Editing a minibinder against small ribosomal subunit protein uS15

The target was small ribosomal subunit protein uS15: MALTAEQKKEILGQYGLHDTDTGSPEAQVALLTKRIQDLTEHLKVHKHDHHSRRGLLLLVGRRRRLLKYVAQVDVARYRSLIERLGLRR

The starting design was a 63-residue minibinder: MSDSRKRAIRSTRRRLSGAIFLRMVLKMLKEEEGSGAPRTDEQIAEIEEKVAFWRAELRRLLQ

Backbone model:
């Protein structure tokens, strides 16, 4: 579930607003998306891990709130973020 | 009902429950992301197959 420092650096470099961005909604959503992916894969193997199920729901809820916030503040920024993360068709 | 069959039923129920949970999560992610999430659509199709498989297996074991 937890990201390594190397994984964090790679994700922030790809999806942050600038090279040192660790706090923007874009950076936070990108990190949450990777954590959600990793935890989803974990639960395919560890089907009985109810603690991790609850953790996954918390991460999904946090990402949802961040995306809702961005959409409320700036629709163009929201659309750009969704496209950059590969979340659009 | 044999002990082996009882264990198979319990195992299958867990696998089904896990697949249903992941399906719910993936659908929530798709709803949040809107249209155009090809990897999410592919993941949902995959999990729907697993749900159907474990449902059928459970049904078979309970006959």
């Amino acid at each position: 579930m937890a990201l390594t420092a190397e994984q964090k650096k790679e994700i922030l470099g790809q999806y942050g607003l600038h090279d040192t961005d660790t706090g923007s909604p874009e950076a936070q959503v990108a990190l949450l998306t990777k954590r959600i992916q990793d935890l989803t894969e974990h639960l395919k193997v560890h089907k009985h891990d109810h603690h991790s199920r609850r953790g996954l729901l918390l991460l999904v809820g946090r990402r949802r709130r961040l995306l809702k916030y961005v959409a409320q503040v700036d629709v163009a920024r929201y659309r750009s973020l969704i496209e950059r993360l590969g979340l659009r068709r | 009902m044999s002990d082996s069959r009882k264990r198979a039923i319990r195992s299958t129920r867990r696998r089904l429950s896990g697949a249903i949970f992941l399906r719910m999560v993936l659908k929530m992610l798709k709803e949040e992301e809107g249209s155009g999430a090809p990897r999410t659509d592919e993941q949902i199709a995959e999990i729907e197959e697993k749900v159907a498989f474990w449902r059928a297996e459970l049904r078979r074991l309970l006959q």

All structures and binding effects described here were computed rather than measured.

Step 1. A37S changed a binder loop residue that rested on the target's Leu87, and E42R changed a second-helix residue with no lasting target contact. Carrying both edits, the binder was predicted to bind better, and it became the working design. Neither new side chain held a steady contact, but the binder's Arg39 now met the target's Arg89, while a few contacts elsewhere faded. The contacts did not clearly explain the gain, and neither edit could be credited alone.

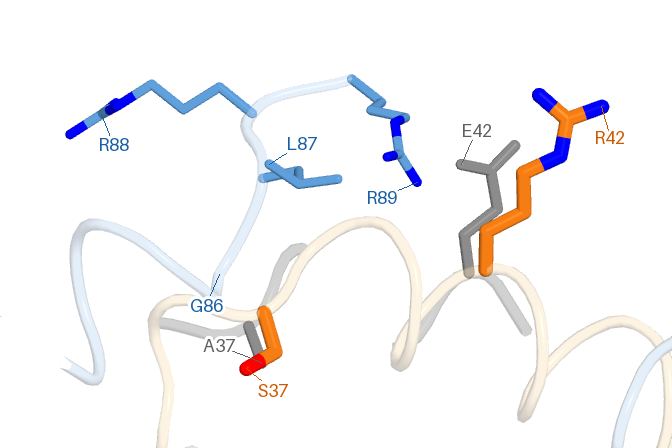
A37S and E42R near the target's Leu87, Arg88 and Arg89, with old side chains in gray, new ones in orange and target residues in blue. Throughout, dashed lines are the polar contacts of just the one model drawn; only those that persist from model to model count as bonds in the text.

Step 2. E33R replaced a first-helix glutamate that formed a salt bridge with the target's Arg63. The edit sharply weakened predicted affinity and was dropped. No reliable bound arrangement emerged, probably because an attraction to Arg63 had become a repulsion between positive charges.

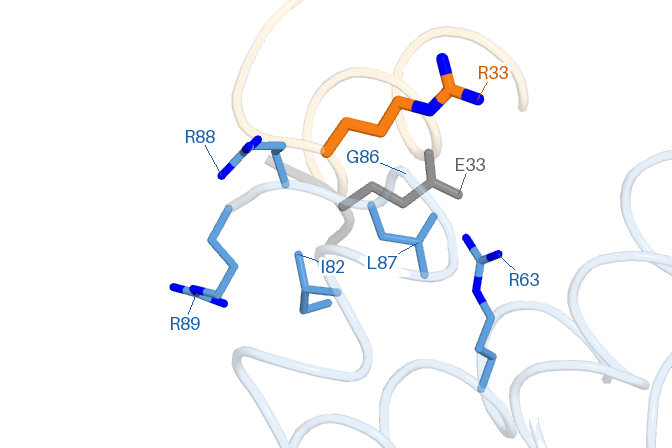
E33R beside the target's Arg63, Ile82 and Gly86.

Step 3. L22F and E32Y both fell in the first helix. Leu22 lay against the target's Leu43 and Lys44, while Glu32 paired with the target's Arg63, touched Arg64 and made a backbone hydrogen bond to Tyr78. Introduced into the working design, the edits produced a large loss in predicted binding and were discarded. The binder could not be placed with confidence. Aromatic bulk at either site, or the lost negative charge, may have been responsible.

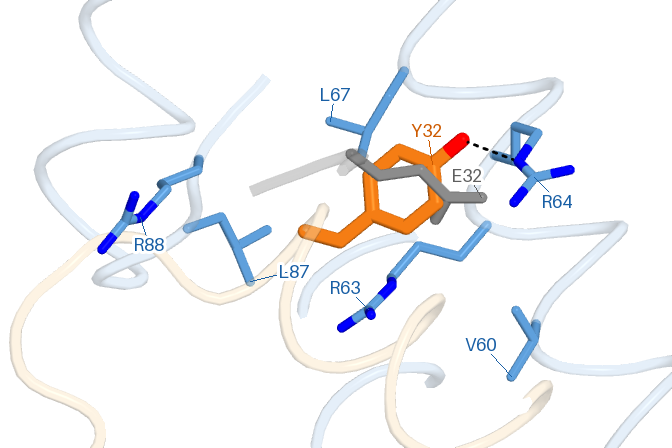
E32Y among the target's Val60, Arg63, Arg64 and Leu67.

Step 4. R39L replaced a second-helix arginine that lay against the target's Arg89 despite their like charges. When it was introduced, we saw looser predicted binding, so Arg39 stayed. Leu39 found no steady partner, and the binder's Glu33 lost its packing against the target's Arg63. Arginine's long reach may have been worth more than the repulsion cost.

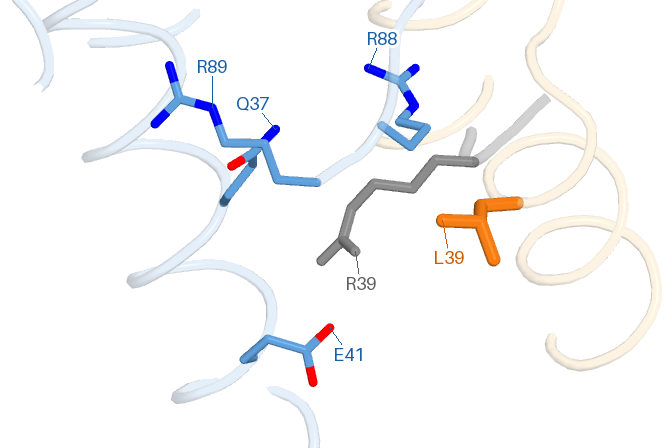
R39L near the target's Gln37, Glu41 and Arg89.

Step 5. R14K altered a first-helix residue resting on the target's His48. Carrying it, the binder was predicted to bind much like the working design, which stayed unchanged. Lys14 kept the contact, and the binder's Pro38 picked up the target's Arg89. Either long, basic side chain seemed able to lie against the histidine.

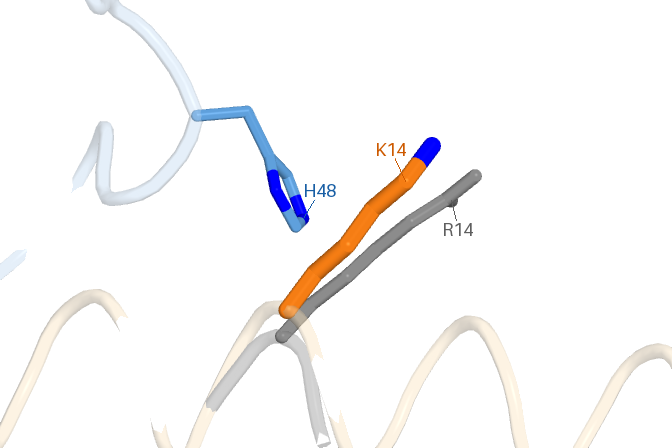
R14K next to the target's His48.

Step 6. F21E replaced a first-helix ring that sat against the target's Arg53 and Leu57. The edit greatly weakened predicted affinity and was left behind. There was no dependable pose to inspect. Glutamate can pair with arginine, but it probably could not replace a broad nonpolar surface against Leu57.

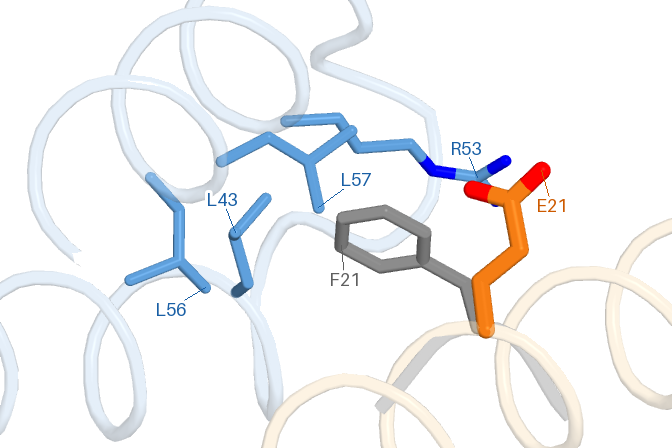
F21E laid onto the earlier design's pose, with the target's Arg53, Leu56 and Leu57.

Step 7. L29M changed a first-helix residue nestled against the target's Ile36 and Val60. Introduced into the working design, it produced essentially no change in predicted binding and was not kept. Met29 touched the same pair, although the binder's Arg39 slipped off the target's Arg89. This greasy patch appeared to accept either similarly sized hydrophobic side chain.

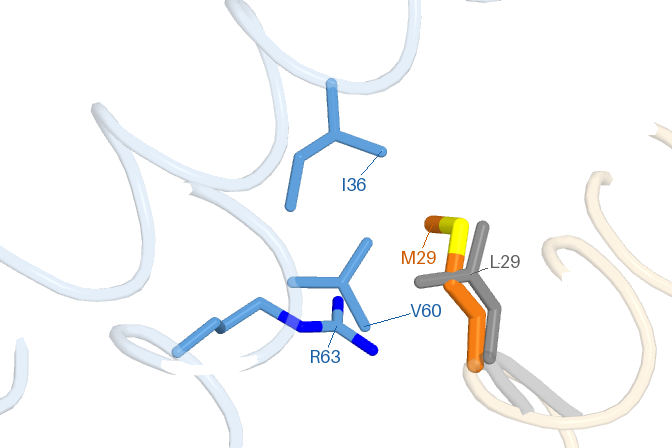
L29M with the target's Ile36, Val60 and Arg63.

Step 8. E32L and E33W replaced two glutamates that both formed salt bridges with the target's Arg63; Glu32 also met its Arg64 and Tyr78. With both introduced, we saw far looser predicted binding, and neither was retained. The modelled binder had no trustworthy placement. Setting two hydrophobic groups beside arginines likely sacrificed charge pairing, though each edit's share was unknown.

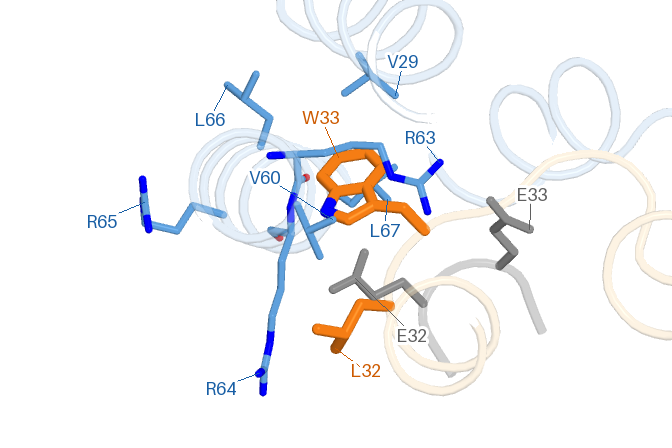
E32L and E33W laid onto the earlier design's pose, near the target's Arg63, Arg64 and Leu67.

Step 9. E32D took one carbon out of the binder side chain that paired with the target's Arg63 and leaned on Arg64. Carrying it, the binder was predicted to bind far better, and it became the working design. Asp32 formed its salt bridge with Arg64 instead and preserved the backbone hydrogen bond to the target's Tyr78. The binder's Glu31 also paired with Arg64. The shorter acid may have let that arginine settle where two negative charges could reach it.

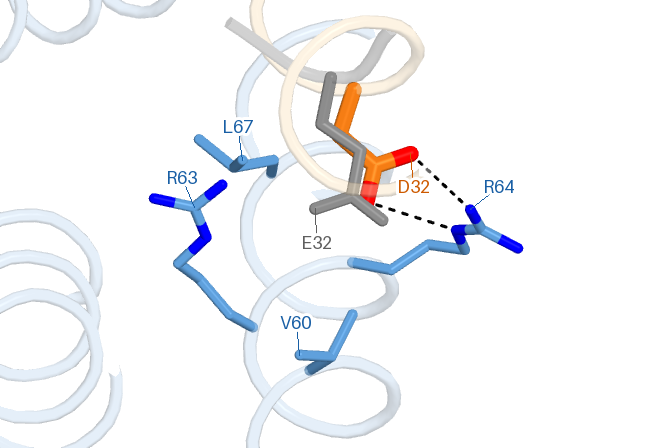
E32D beside the target's Arg63, Arg64 and Leu67.

Step 10. F21E and V25I sat one helical turn apart. Phe21 covered the target's Arg53, Leu56 and Leu57, and Val25 touched Leu56. The pair weakened predicted affinity and was set aside. In a shifted pose, Glu21 formed a salt bridge with Arg53 and Ile25 reached all three target residues, but the binder's Leu22 left the target's Leu43 and Lys44. Isoleucine may have partly replaced the ring's packing, though the milder loss than in step 6 could also have reflected the binder's new Asp32.

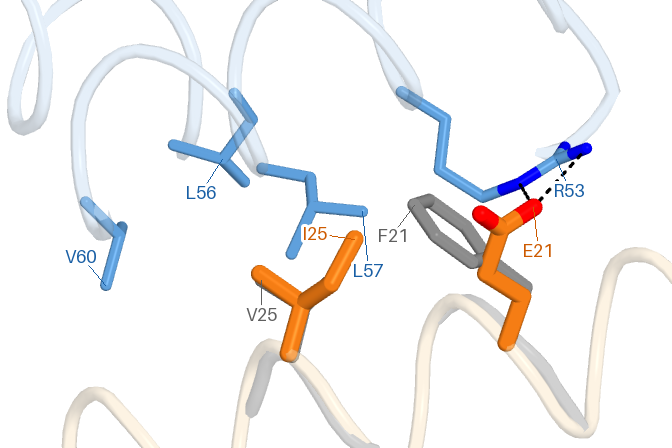
F21E and V25I with the target's Arg53, Leu56 and Leu57, the old binder laid onto the new pose.

Step 11. E31I and D32Y replaced the two acids paired with the target's Arg64; Asp32 also bonded to its Tyr78. Introduced into the working design, they produced a steep loss in predicted binding and were rejected. No convincing complex emerged. Losing both partners for Arg64 was a plausible cause, as was putting a bulky ring where a short acid had fitted.

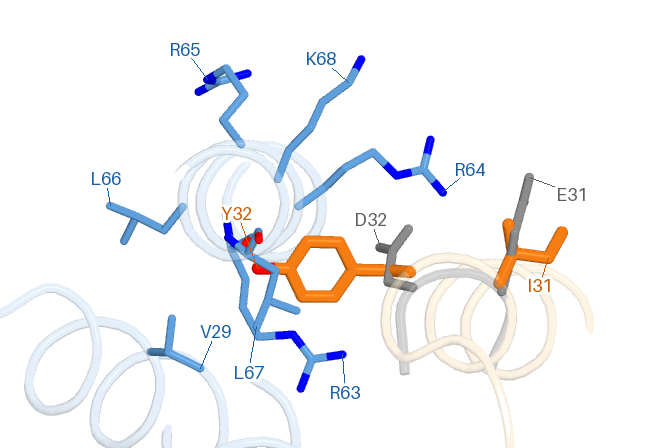
E31I and D32Y laid onto the earlier design's pose, near the target's Arg63, Arg64 and Lys68.

Step 12. F21L put leucine in place of the ring spanning the target's Arg53, Leu56 and Leu57. Once it was introduced, we saw much looser predicted binding, so Phe21 stayed. Leu21 reached only Arg53, the binder shifted, and its Leu22 again lost the target's Leu43 and Lys44. Hydrophobicity alone seemed insufficient here, and a ring's breadth probably helped hold the helix in position.

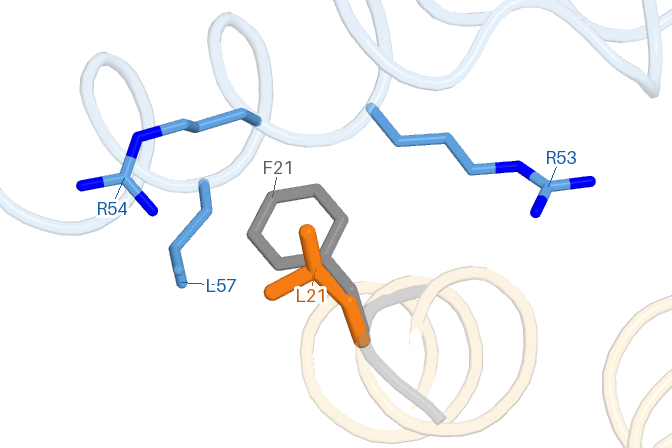
F21L with the target's Arg53, Arg54 and Leu57, the old binder laid onto the new pose.

Step 13. R15S removed a first-helix arginine lying against the target's like-charged Lys47, and F21W enlarged the ring on its Arg53, Leu56 and Leu57. Carrying both, the binder was expected to bind about as well as before, and neither was adopted. Trp21 kept those contacts and added the target's Leu43, while Ser15 only grazed Lys47 and His48. Some contacts elsewhere lapsed, but the binder's Glu46 paired with the target's Lys44. A larger aromatic seemed acceptable, although the edits could have offset each other.

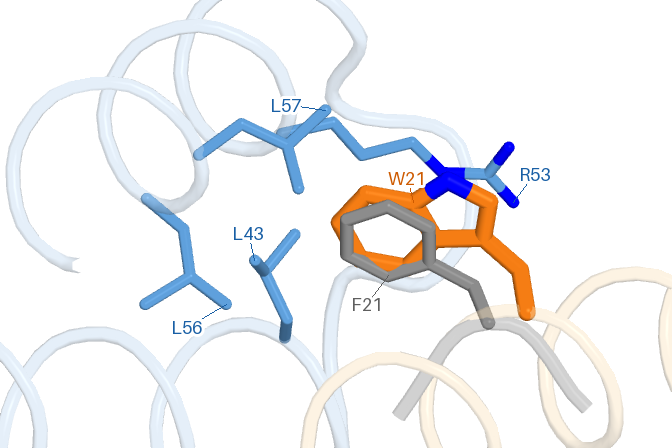
F21W with the target's Leu43, Arg53, Leu56 and Leu57.

Step 14. M28D replaced a first-helix methionine resting on the target's Val60. The edit severely weakened predicted affinity and was dropped. The binder's position became uncertain, probably because a short, charged side chain is costly to bury against valine.

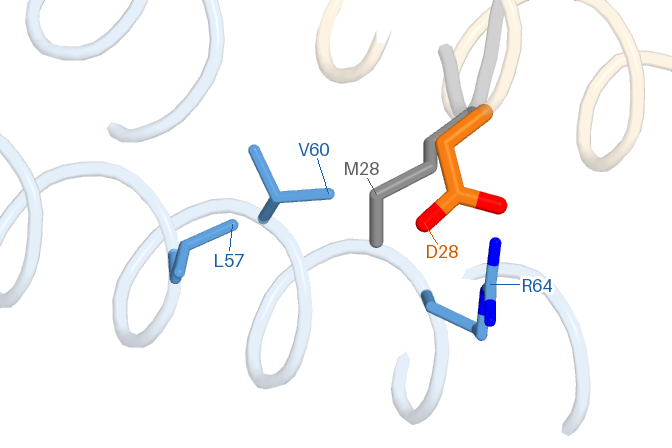
M28D laid onto the earlier design's pose, near the target's Leu57, Val60 and Arg64.

Step 15. S17D changed a first-helix serine that brushed the target's Arg53, and E33L changed the glutamate that paired with its Arg63 and touched Ile82. Introduced into the working design, they produced a loss in predicted binding and were not kept. Asp17 gained a salt bridge with Arg53, but Leu33 made only glancing contacts, and the binder's Asp32 lost its hydrogen bond to the target's Tyr78. The new charge pair apparently did not repay those losses, though the edits were not tested separately.

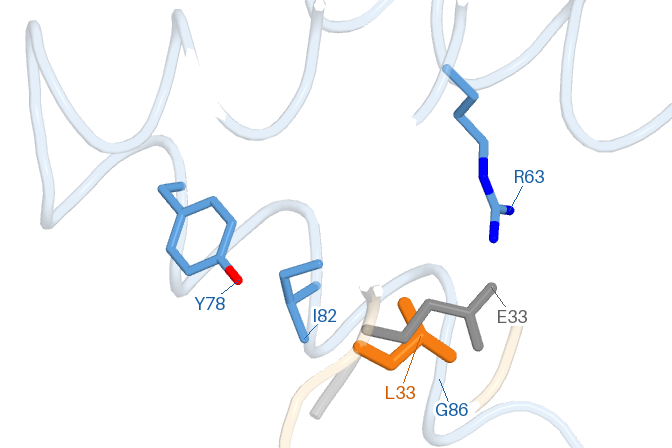
E33L among the target's Arg63, Tyr78, Ile82 and Gly86.

Step 16. R14K came up again, with Arg14 now both resting on and hydrogen bonding to the target's His48. When it was introduced, we saw predicted binding hold about steady, and Arg14 remained. Lys14 kept the packing without the hydrogen bond, suggesting that the bond added little.

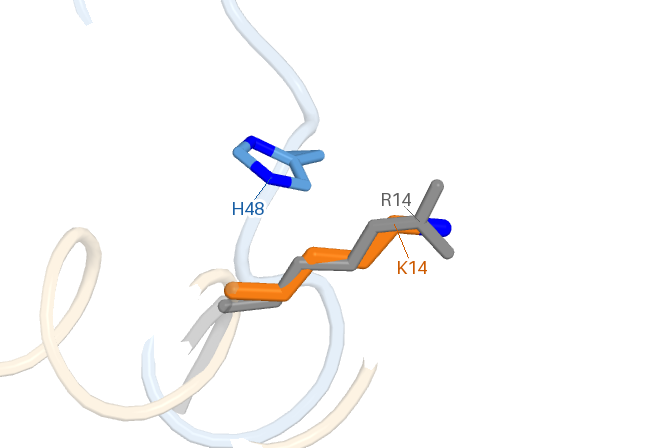
R14K beside the target's His48.

Step 17. W54Y changed a second-helix tryptophan with no persistent target contact. Carrying it, the binder was predicted to bind much like the working design, which was again left alone. Tyr54 only skimmed the target's Lys47, so this position probably lay too far toward the edge for the swap to matter.

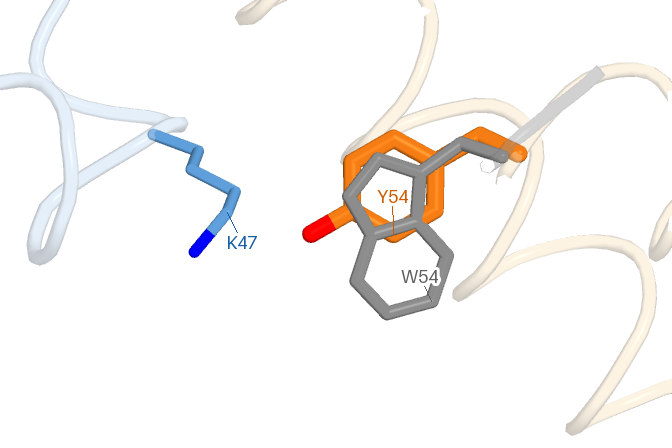
W54Y near the target's Lys47.

Step 18. F21S replaced the ring on the target's Arg53, Leu56 and Leu57, and M28G replaced the methionine on its Val60. The pair drastically weakened predicted affinity and was discarded. No reliable pose remained. Both edits removed nonpolar surface, and glycine may also have destabilized the helix.

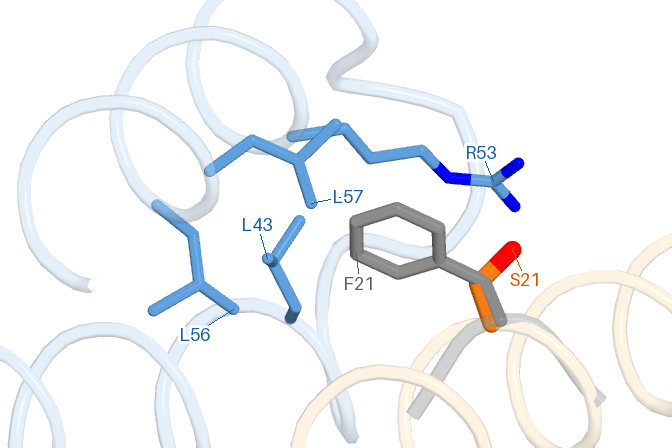
F21S laid onto the earlier design's pose, with the target's Arg53, Leu56 and Leu57.

The best design overall came from step 9, carried E32D, A37S and E42R, and was predicted to bind far better than the start: MSDSRKRAIRSTRRRLSGAIFLRMVLKMLKEDEGSGSPRTDRQIAEIEEKVAFWRAELRRLLQ

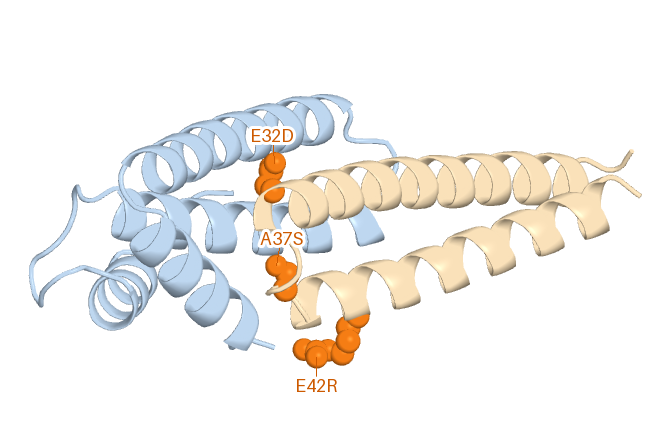
The final complex, with the target in pale blue, the binder in pale orange and side chains that differ from the start as orange spheres.

Against this target, the predictions favored a helix with a hydrophobic stripe ending in a cluster of acids. The stripe did best with an aromatic ring at binder position 21, covering the target's Arg53, Leu56 and Leu57. The binder's nonpolar Leu22, Val25, Met28 and Leu29 extended it across the target's Leu43, Leu56, Val60 and Ile36. In the acidic cluster, the binder's Glu31 and Asp32 paired with the target's Arg64, and Glu33 with its Arg63. Aspartate at position 32 gave the clearest predicted gain from a single edit.

Around the edges, the predictions preferred arginine to leucine at binder position 39 and tolerated conservative swaps at 14 and 54, as they did at 29 within the stripe. They disfavored a smaller or charged residue at 21, aspartate at 28 and a positive charge at 33, along with every variant that traded acids at 31 to 33 for hydrophobic or aromatic side chains.